An arginine stood on a helix of the target, the Stage 0 sporulation protein A homolog, with a leucine beside it and a glutamate one turn along. A nanobody approaching this site therefore faced positive, nonpolar and negative surface within a short span. All structures and binding outcomes here were computed, with no affinity measurements behind them.

Target sequence: MARIMVAEDEKQMQDIIVEYMRRGGHSCVTAEDGIEALALLKEDCADLLILDVMMPHLDGFTVCRLVRERSGIPIILLTARAAEEDKLKGYEFGADDYMTKPFSPRVLLAKVNALLRRTSARELEAEALSAGKITLMPSARKVYVDGQEAALTHMEYELLFFFLSHPGMVFTREQLLDRIWGYDFAGNSRTVDTHVKTLRQKLGSEGQWIVTLIRSGYKFEVRL

Starting nanobody: QVQLQESGGGLVQPGGSLRLSCAASGRTLDDYIVSWFRQAPGKEREFVATAIFNYDLTFYADSVQGRFTVSRDNAKNTVYLQMNSLKPEDTAVYYCAIEPLNSPYGEDEYWGQGTQVTVSS

Co-folded model of the target and the binder:
């Protein structure tokens, strides 16, 4: 199904995660520290990264940021730190989701599957979406801004695809959470704000078309 | 605190080479992640290369892979970016940046002032 990298220095935790990912039909590659994770990722060996924040030699936040220099694969951070500010900082470094220890391995597998959701038949049949200088090609899952490929995270891509599919429509932060992260997502609406911020930055001048509406949420509208 | 000084930029013809230097003062680079970024006019700042020298790890953007090489001189506390087979698309201001290996929130990131590289016939 998919290749999951599990970067976790505690062997018992790593083995439990690996067991549940394999029960879900995935194969696993393991790393015991952040340096090993980076070395393995040079080989393009994973479709999703489960990444413990507290690892020897190189912490998971730094691994996440460095991976994002070259890759948009889904990243789930694991940490003992539950504070909202720490979670939002993880998203700013490019994580797609966040799990607080202790966690249910069954819930972790559900998050993995949600992030790996295969392109629907609708998405496979969709023509390229264009607005302003933005082109999104669903069949290749690629985004271009003014002809230059933009390196989006998985959630940034899904957010942009949603906006391009609903031009001019207003969505509340709660609606965006439900539609894109899923109804059972345990995070709060500030997750949306963080991903919109990083998406805008990556779109450059075209980020202005993601319009903030005070008290209402967001819409996507190109204005000439 | 750490201060970074880039040098070695300039004007070069396509196919030429330049070596950029990033001299650090205040601390050794042994436990730092060293990165190079560039920014062309009107474009977003983009990743060029990263090195974690004590672990012999280097990473390059696809656009520069095989043409650029990061190295260091510990005696001079200086990092180098060797740029070969330069193209007009490589024209940009180049920045070096460092951060400690174990800084879970990216605190203590330090940036140089930048050095201009222009590739033009």
């Amino acid at each position: 199904m998919a290749r999951i990298m599990v970067a976790e220095d505690e062997k018992q935790m790593q083995d439990i995660i690996v067991e549940y990912m394999r029960r879900g039909g995935h194969s696993c590659v393991t790393a015991e520290d952040g340096i090993e994770a980076l070395a393995l990722l040079k080989e393009d060996c994973a479709d999703l990264l489960i990444l413990d924040v507290m690892m020897p030699h190189l912490d998971g936040f730094t691994v996440c940021r460095l991976v994002r220099e070259r890759s948009g694969i889904p990243i789930i951070l694991l940490t003992a730190r539950a504070a909202e500010e720490d979670k939002l900082k993880g998203y700013e470094f490019g994580a797609d989701d966040y799990m607080t220890k202790p966690f249910s391995p069954r819930v972790l597998l559900a998050k993995v599957n949600a992030l790996l959701r295969r392109t629907s038949a609708r998405e496979l049949e969709a023509e390229a979406l264009s607005a302003g200088k933005i082109t999104l090609m669903p069949s290749a899952r690629k985004v271009y801004v003014d002809g230059q490929e933009a390196a989006l995270t998985h959630m940034e891509y899904e957010l942009l695809f949603f906006f391009l599919s609903h031009p001019g429509m207003v969505f509340t932060r709660e609606q965006l959470l439900d539609r894109i992260w899923g109804y059972d997502f345990a995070g709060n609406s500030r997750t949306v704000d963080t991903h919109v911020k990083t998406l805008r930055q990556k779109l450059g001048s075209e980020g202005q078309w993601i319009v903030t509406l005070i008290r209402s949420g967001y819409k996507f509208e190109v204005r000439l | 605190q750490v201060q970074l000084q880039e040098s070695g930029g300039g004007l070069v013809q396509p196919g030429g080479s330049l070596r950029l230097s990033c001299a650090a003062s205040g601390r050794t680079l042994d436990d730092y992640i060293v990165s190079w970024f560039r920014q062309a006019p009107g474009k977003e700042r983009e990743f060029v290369a990263t090195a974690i020298f004590n672990y012999d790890l280097t990473f390059y953007a696809d656009s520069v892979q095989g043409r650029f090489t990061v190295s260091r001189d510990n005696a001079k506390n200086t990092v180098y970016l060797q740029m070969n087979s330069l193209k007009p698309e490589d024209t940009a201001v180049y920045y070096c940046a460092i951060e400690p290996l174990n800084s879970p929130y990216g605190e203590d990131e330090y940036w140089g002032q930048g050095t201009q590289v222009t590739v033009s016939s």

Residues are numbered sequentially along each chain, not by an antibody scheme. In the starting model, that arginine, R65, formed a salt bridge with E99 in the binder's CDR3, a loop that also reached target L58, D59 and F61. The binder's CDR2 lay along the target helix bearing I35, L38, A39 and K42. Binder I33 in CDR1 met target L66, and framework F47 rested against target E69 and R70.

The first variant carried P104->V in CDR3, where the proline had rested against target D59 and F61. With this mutation applied, predicted binding stayed about flat. The valine found no lasting partner, and binder L57 shifted from target I35 to L38. The proline's packing thus seemed dispensable, but the starting design was kept.

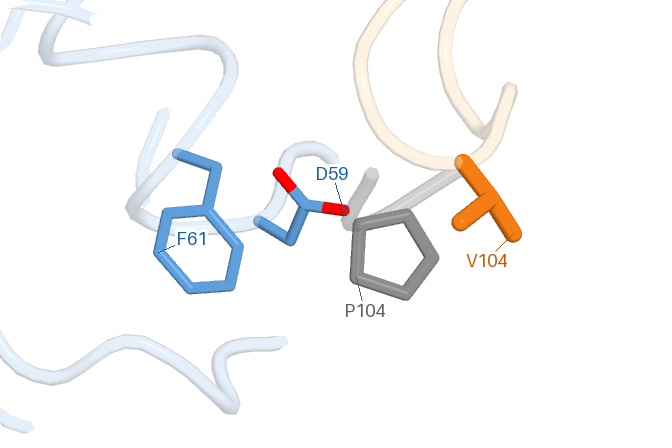
P104->V near target D59 and F61, with the old side chain gray, the new one orange and target residues blue. Here and below, any dashes link polar atoms that lie close in one sampled model; the text follows the consensus of the predictions, so the two can differ.

T50->L/L101->S changed a CDR2 threonine that grazed target L66 and a CDR3 leucine that leaned on target L58. Applied to this binder, the pair was predicted to be very detrimental and was dropped. The variant could not be placed reliably on the target. Added bulk at 50 or lost nonpolar surface at 101 may have been responsible.

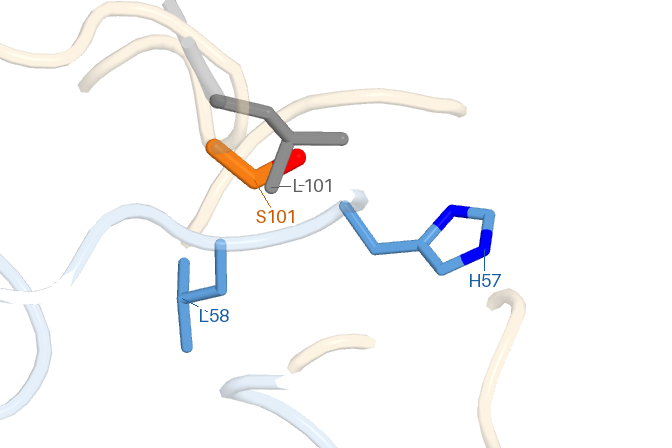
L101->S beside target H57 and L58.

F59->A/S103->A shortened two side chains. In CDR2, F59 had lain against target L38 and K42, while S103 in CDR3 only brushed target D59 and T62. The mutations made predicted binding much weaker, and no dependable complex emerged. Losing an aromatic ring that covered a leucine and the hydrocarbon stem of a lysine seemed the likelier cause, although the pair did not isolate it.

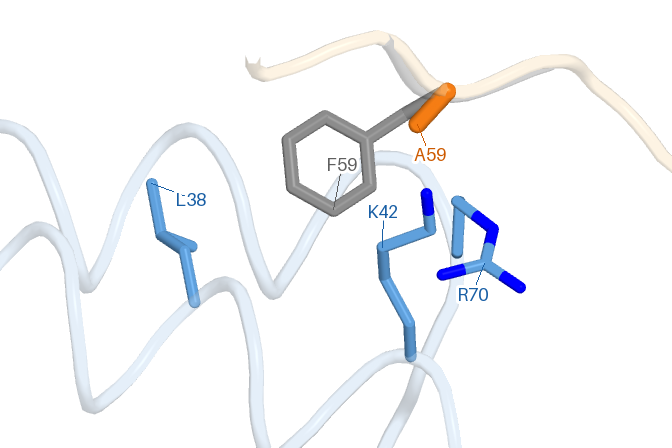
F59->A, laid onto the earlier design's pose, with target L38, K42 and R70.

L57->I/L101->F altered the CDR2 leucine touching target I35 and A39 and the CDR3 leucine touching target L58. When both were applied, predicted binding went down, and the binder's position became uncertain. Both replacements were still hydrophobic, so shape may have mattered: isoleucine branches closer to the backbone than leucine, and phenylalanine is larger and flatter.

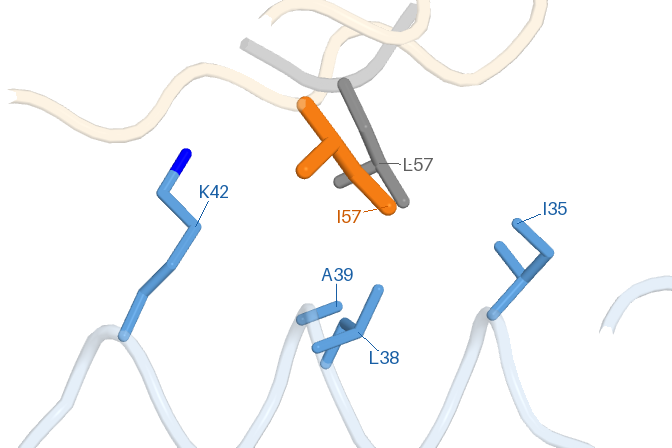
L57->I among target I35, L38, A39 and K42.

L57->N/T58->I changed neighbours in CDR2. L57 had contacted target I35 and A39, and the backbone of T58 had hydrogen-bonded to target K42. This combination was predicted to be highly detrimental, leaving no trustworthy pose. A polar amide facing nonpolar side chains sheds water without gaining hydrogen bonds, which made N57 a plausible culprit.

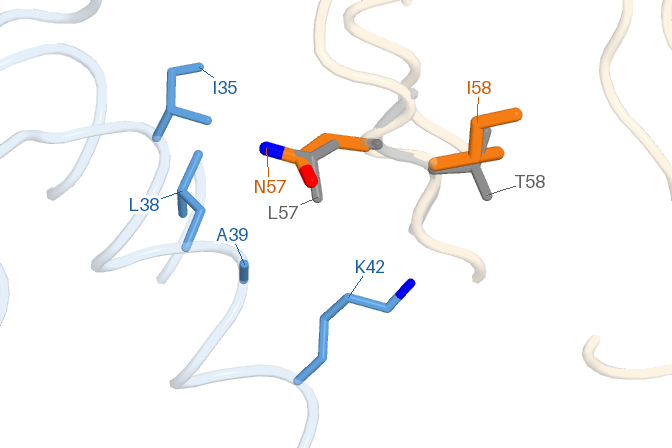
L57->N/T58->I, laid onto the earlier design's pose, with target I35, L38, A39 and K42.

T58->A trimmed that same threonine, whose link to target K42 ran through its backbone. The mutation made essentially no difference to computed binding. Alanine kept only a glancing contact with K42, suggesting that neither the threonine side chain nor that hydrogen bond contributed much. The starting nanobody remained the best design so far.

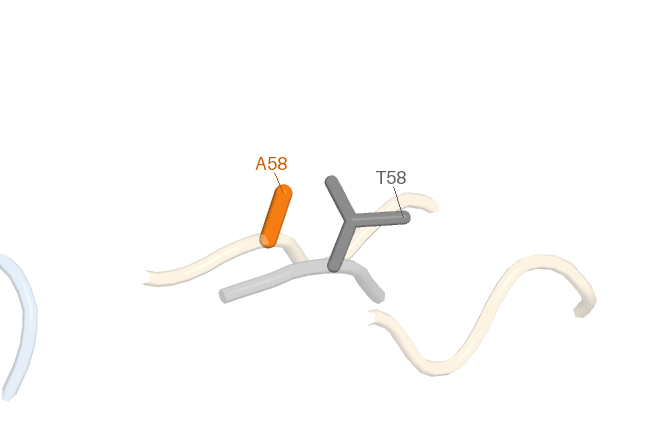
T58->A, with no target residue close enough to be drawn.

Y55->F/F59->Y removed a hydroxyl from one CDR2 ring and added one to another. Y55 had touched target I35, and F59 target L38 and K42. With the pair applied, predicted binding fell steeply, and no convincing arrangement was found. A hydroxyl changes both the length and the hydration of a ring, so either mutation could have disturbed the fit.

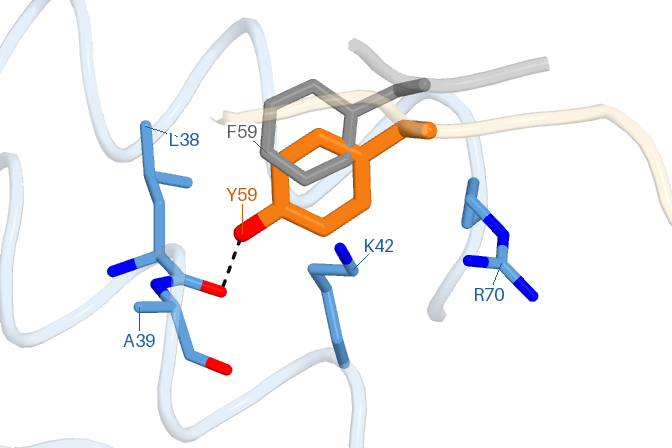
F59->Y near target L38, A39, K42 and R70.

E109->R reversed the charge of a CDR3 residue that had no stable contact with the target. Applied to the starting binder, it was predicted to be beneficial. The arginine formed a salt bridge with target E69, and framework E46 gained a hydrogen bond to target Q148. R109 also came close to the like-charged target R65, but the new attractions apparently outweighed that repulsion. This variant became the best design so far.

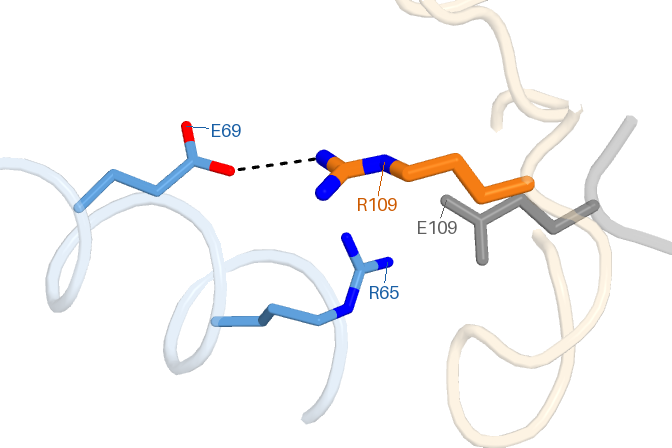
E109->R with target R65 and E69.

On that background, Y55->R/L101->I replaced the CDR2 tyrosine lying on target I35 and the CDR3 leucine lying on target L58. The pair made modelled binding much weaker and was discarded. R55 still reached target I35, whereas I101 only skimmed target H57 and L58. A charge beside a nonpolar residue, looser CDR3 packing, or both could have accounted for the loss.

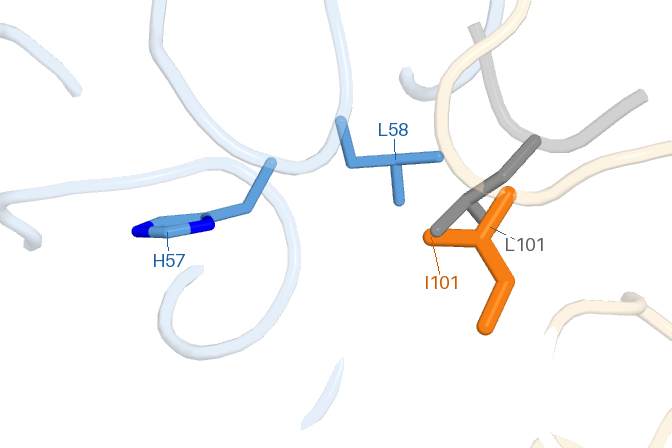
L101->I beside target H57 and L58.

F59->Y was then made alone, at a ring that now touched target L38, K42 and R70. With the hydroxyl added, predicted binding went down. Yet tyrosine kept those contacts and hydrogen-bonded to the backbone of target L38 and A39, while framework F37 gained contact with target E69. The contacts did not explain the decline. Perhaps burying the hydroxyl cost more than its bonds repaid, and phenylalanine was retained.

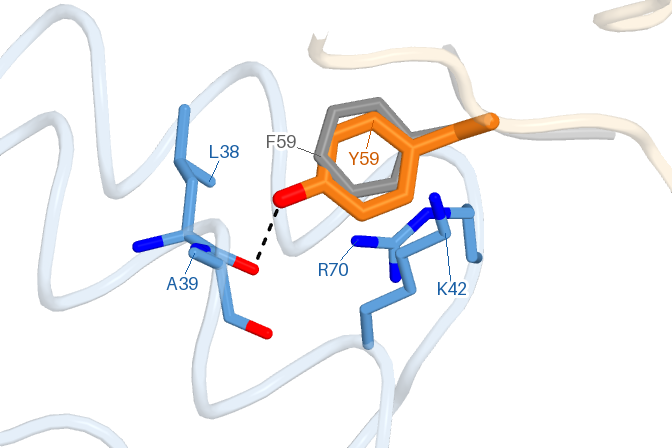
F59->Y among target L38, A39, K42 and R70.

T58->I, also made alone, replaced the CDR2 threonine whose backbone bonded to target K42. It was predicted to be roughly neutral and was not adopted. The backbone bond survived, and binder Y105 gained a hydrogen bond to target R81. Tolerance of both alanine and isoleucine at 58 suggested that L57->N had been the damaging half of the earlier pair.

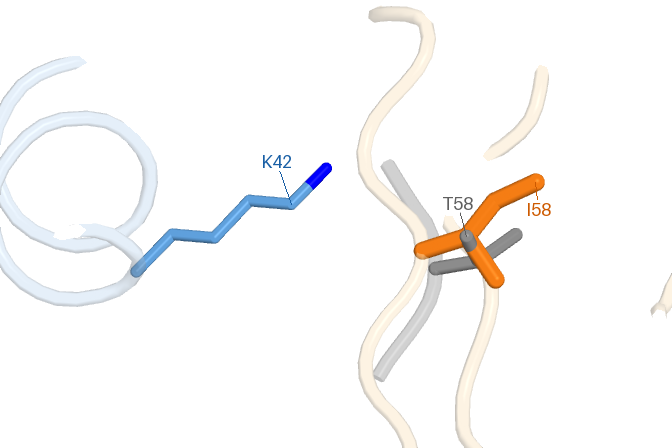
T58->I next to target K42.

E99->D/S103->N changed two CDR3 residues, the glutamate paired with target R65 and a serine lightly touching target T62. Together they made predicted binding stronger. D99 kept the salt bridge on a shorter side chain, and N103 made a hydrogen bond to target D59 involving backbone atoms. Binder F37, P104 and Y105 gained packing against target E69, M54 and R81, respectively, while binder L101 lost its packing with target L58, and Y105 with target K89 and F93. The loop appeared to have resettled, though neither mutation could be credited alone. Both joined R109 in the best design so far.

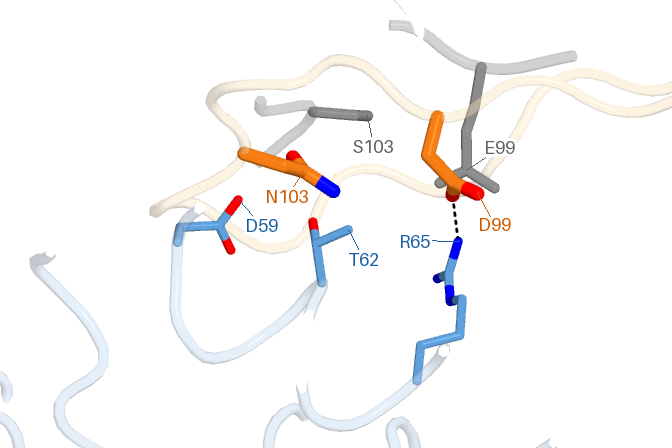
E99->D/S103->N with target D59, T62 and R65.

L57->Y/R109->E enlarged the CDR2 leucine facing target A39 and reversed the CDR3 arginine that lay along target R65 and paired with target E69. Once these were applied, predicted binding dropped sharply, with no reliable placement of the binder. Undoing the earlier charge reversal probably contributed, and tyrosine may also have been too large for the space beside the target helix.

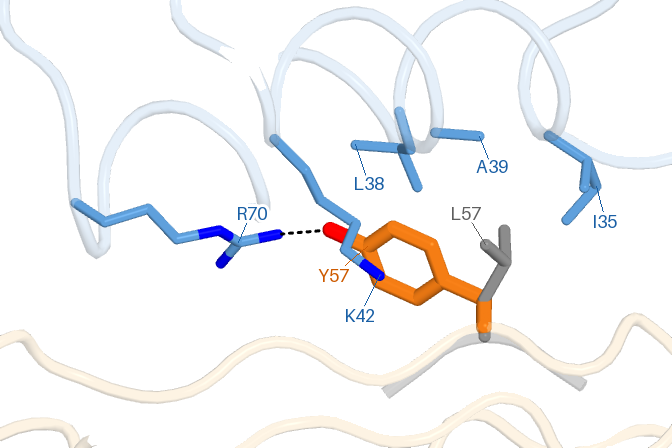
L57->Y near target I35, L38, A39, K42 and R70.

Y55->R/F59->M exchanged two CDR2 rings for flexible chains. Y55 had contacted target I35 and H57, hydrogen-bonding to the latter, and F59 had covered target L38, K42 and R70. The exchange was predicted to be severely detrimental, and the complex was too uncertain to interpret. Flexible chains may have been poor substitutes for broad, rigid rings, although the two effects could not be separated.

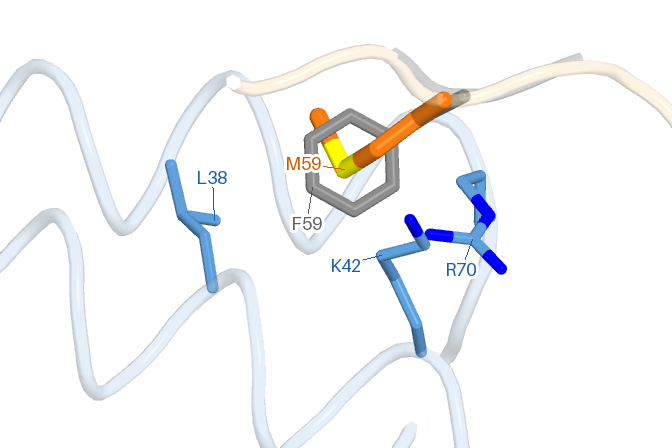
F59->M with target L38, K42 and R70.

Y55->I/G106->A replaced the same tyrosine at target I35 and H57, along with a CDR3 glycine that had a backbone hydrogen bond to target K89. The mutations made expected binding far weaker, and no credible pose remained. Isoleucine could not supply the tyrosine's side-chain hydrogen bond, and alanine allows fewer backbone shapes than glycine, so either might have hurt. The best design so far was unchanged.

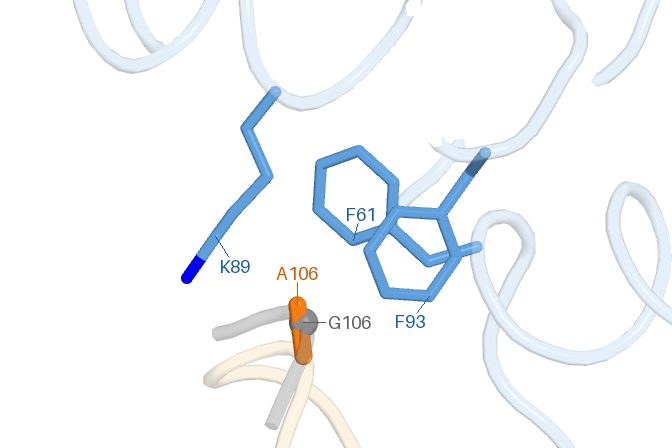
G106->A near target F61, K89 and F93.

N102->G/P104->V changed a CDR3 asparagine that just reached target D59 and the proline now resting on target M54. With both applied, predicted binding went up. G102 formed backbone-to-backbone hydrogen bonds with target H57 and D59, and V104 made a backbone hydrogen bond to D59. Binder N103 traded its own bond for packing against target M54 and D59, binder I33 reached target L58, and binder T50 lost a hydrogen bond to target E69. Glycine bends readily and valine has the backbone NH that proline lacks, which may have let CDR3 match the target loop. Since P104->V alone had been neutral in the starting design, the gain probably needed G102 or the intervening mutations. The pair was kept.

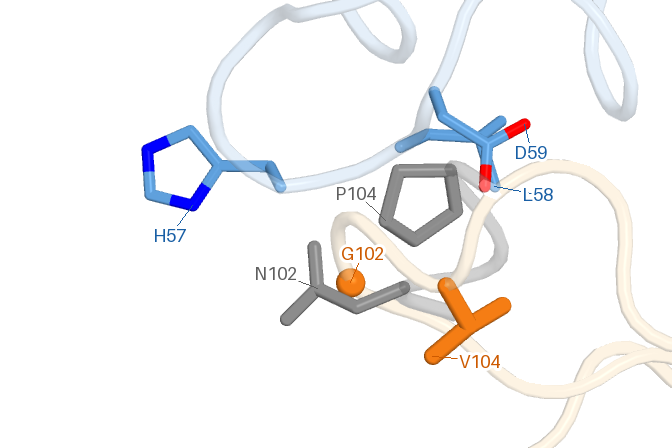
N102->G/P104->V with target H57, L58 and D59, the old binder laid onto the new pose.

That variant was the best design overall, carrying E99->D/N102->G/S103->N/P104->V/E109->R, all in CDR3. It was predicted to bind far better than the starting nanobody, with moderate confidence in the modelled interface.

Final sequence: QVQLQESGGGLVQPGGSLRLSCAASGRTLDDYIVSWFRQAPGKEREFVATAIFNYDLTFYADSVQGRFTVSRDNAKNTVYLQMNSLKPEDTAVYYCAIDPLGNVYGEDRYWGQGTQVTVSS

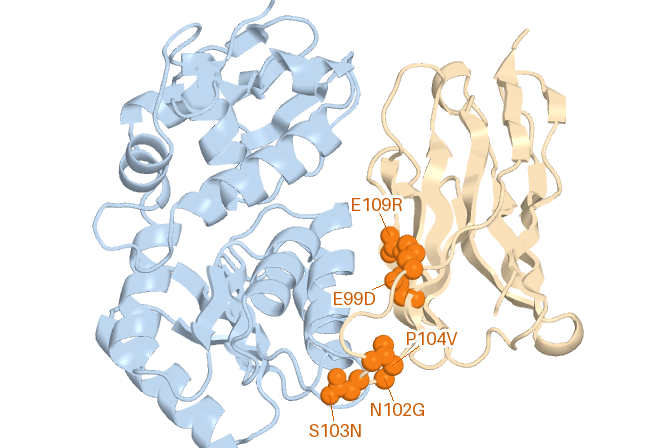
The whole final complex, with the target pale blue, the binder pale orange and the side chains that differ from the start as orange spheres.

Against this target, the predictions favored complementary charges at the central helix: an acidic residue at binder position 99 for target R65, and arginine at 109 for target E69. At the target loop from M54 to D59, they favored a CDR3 able to offer backbone hydrogen bonds, here G102, N103 and V104 together, followed by Y105 against target V53, F61 and R81. Binder I33, F37 and F47 supplied further packing, though they were never varied.

In CDR2, the predictions favored keeping tyrosine at 55 for target I35 and H57, leucine at 57 for target A39, and phenylalanine at 59 for target L38, K42 and R70, while position 58 was tolerant. The clearest things to avoid were tyrosine at binder position 59, despite its extra hydrogen bonds, and glutamate at 109. Every variant that replaced binder Y55, L57 or L101 also lost predicted binding, but each carried a second mutation, so the case for preserving those residues was less direct.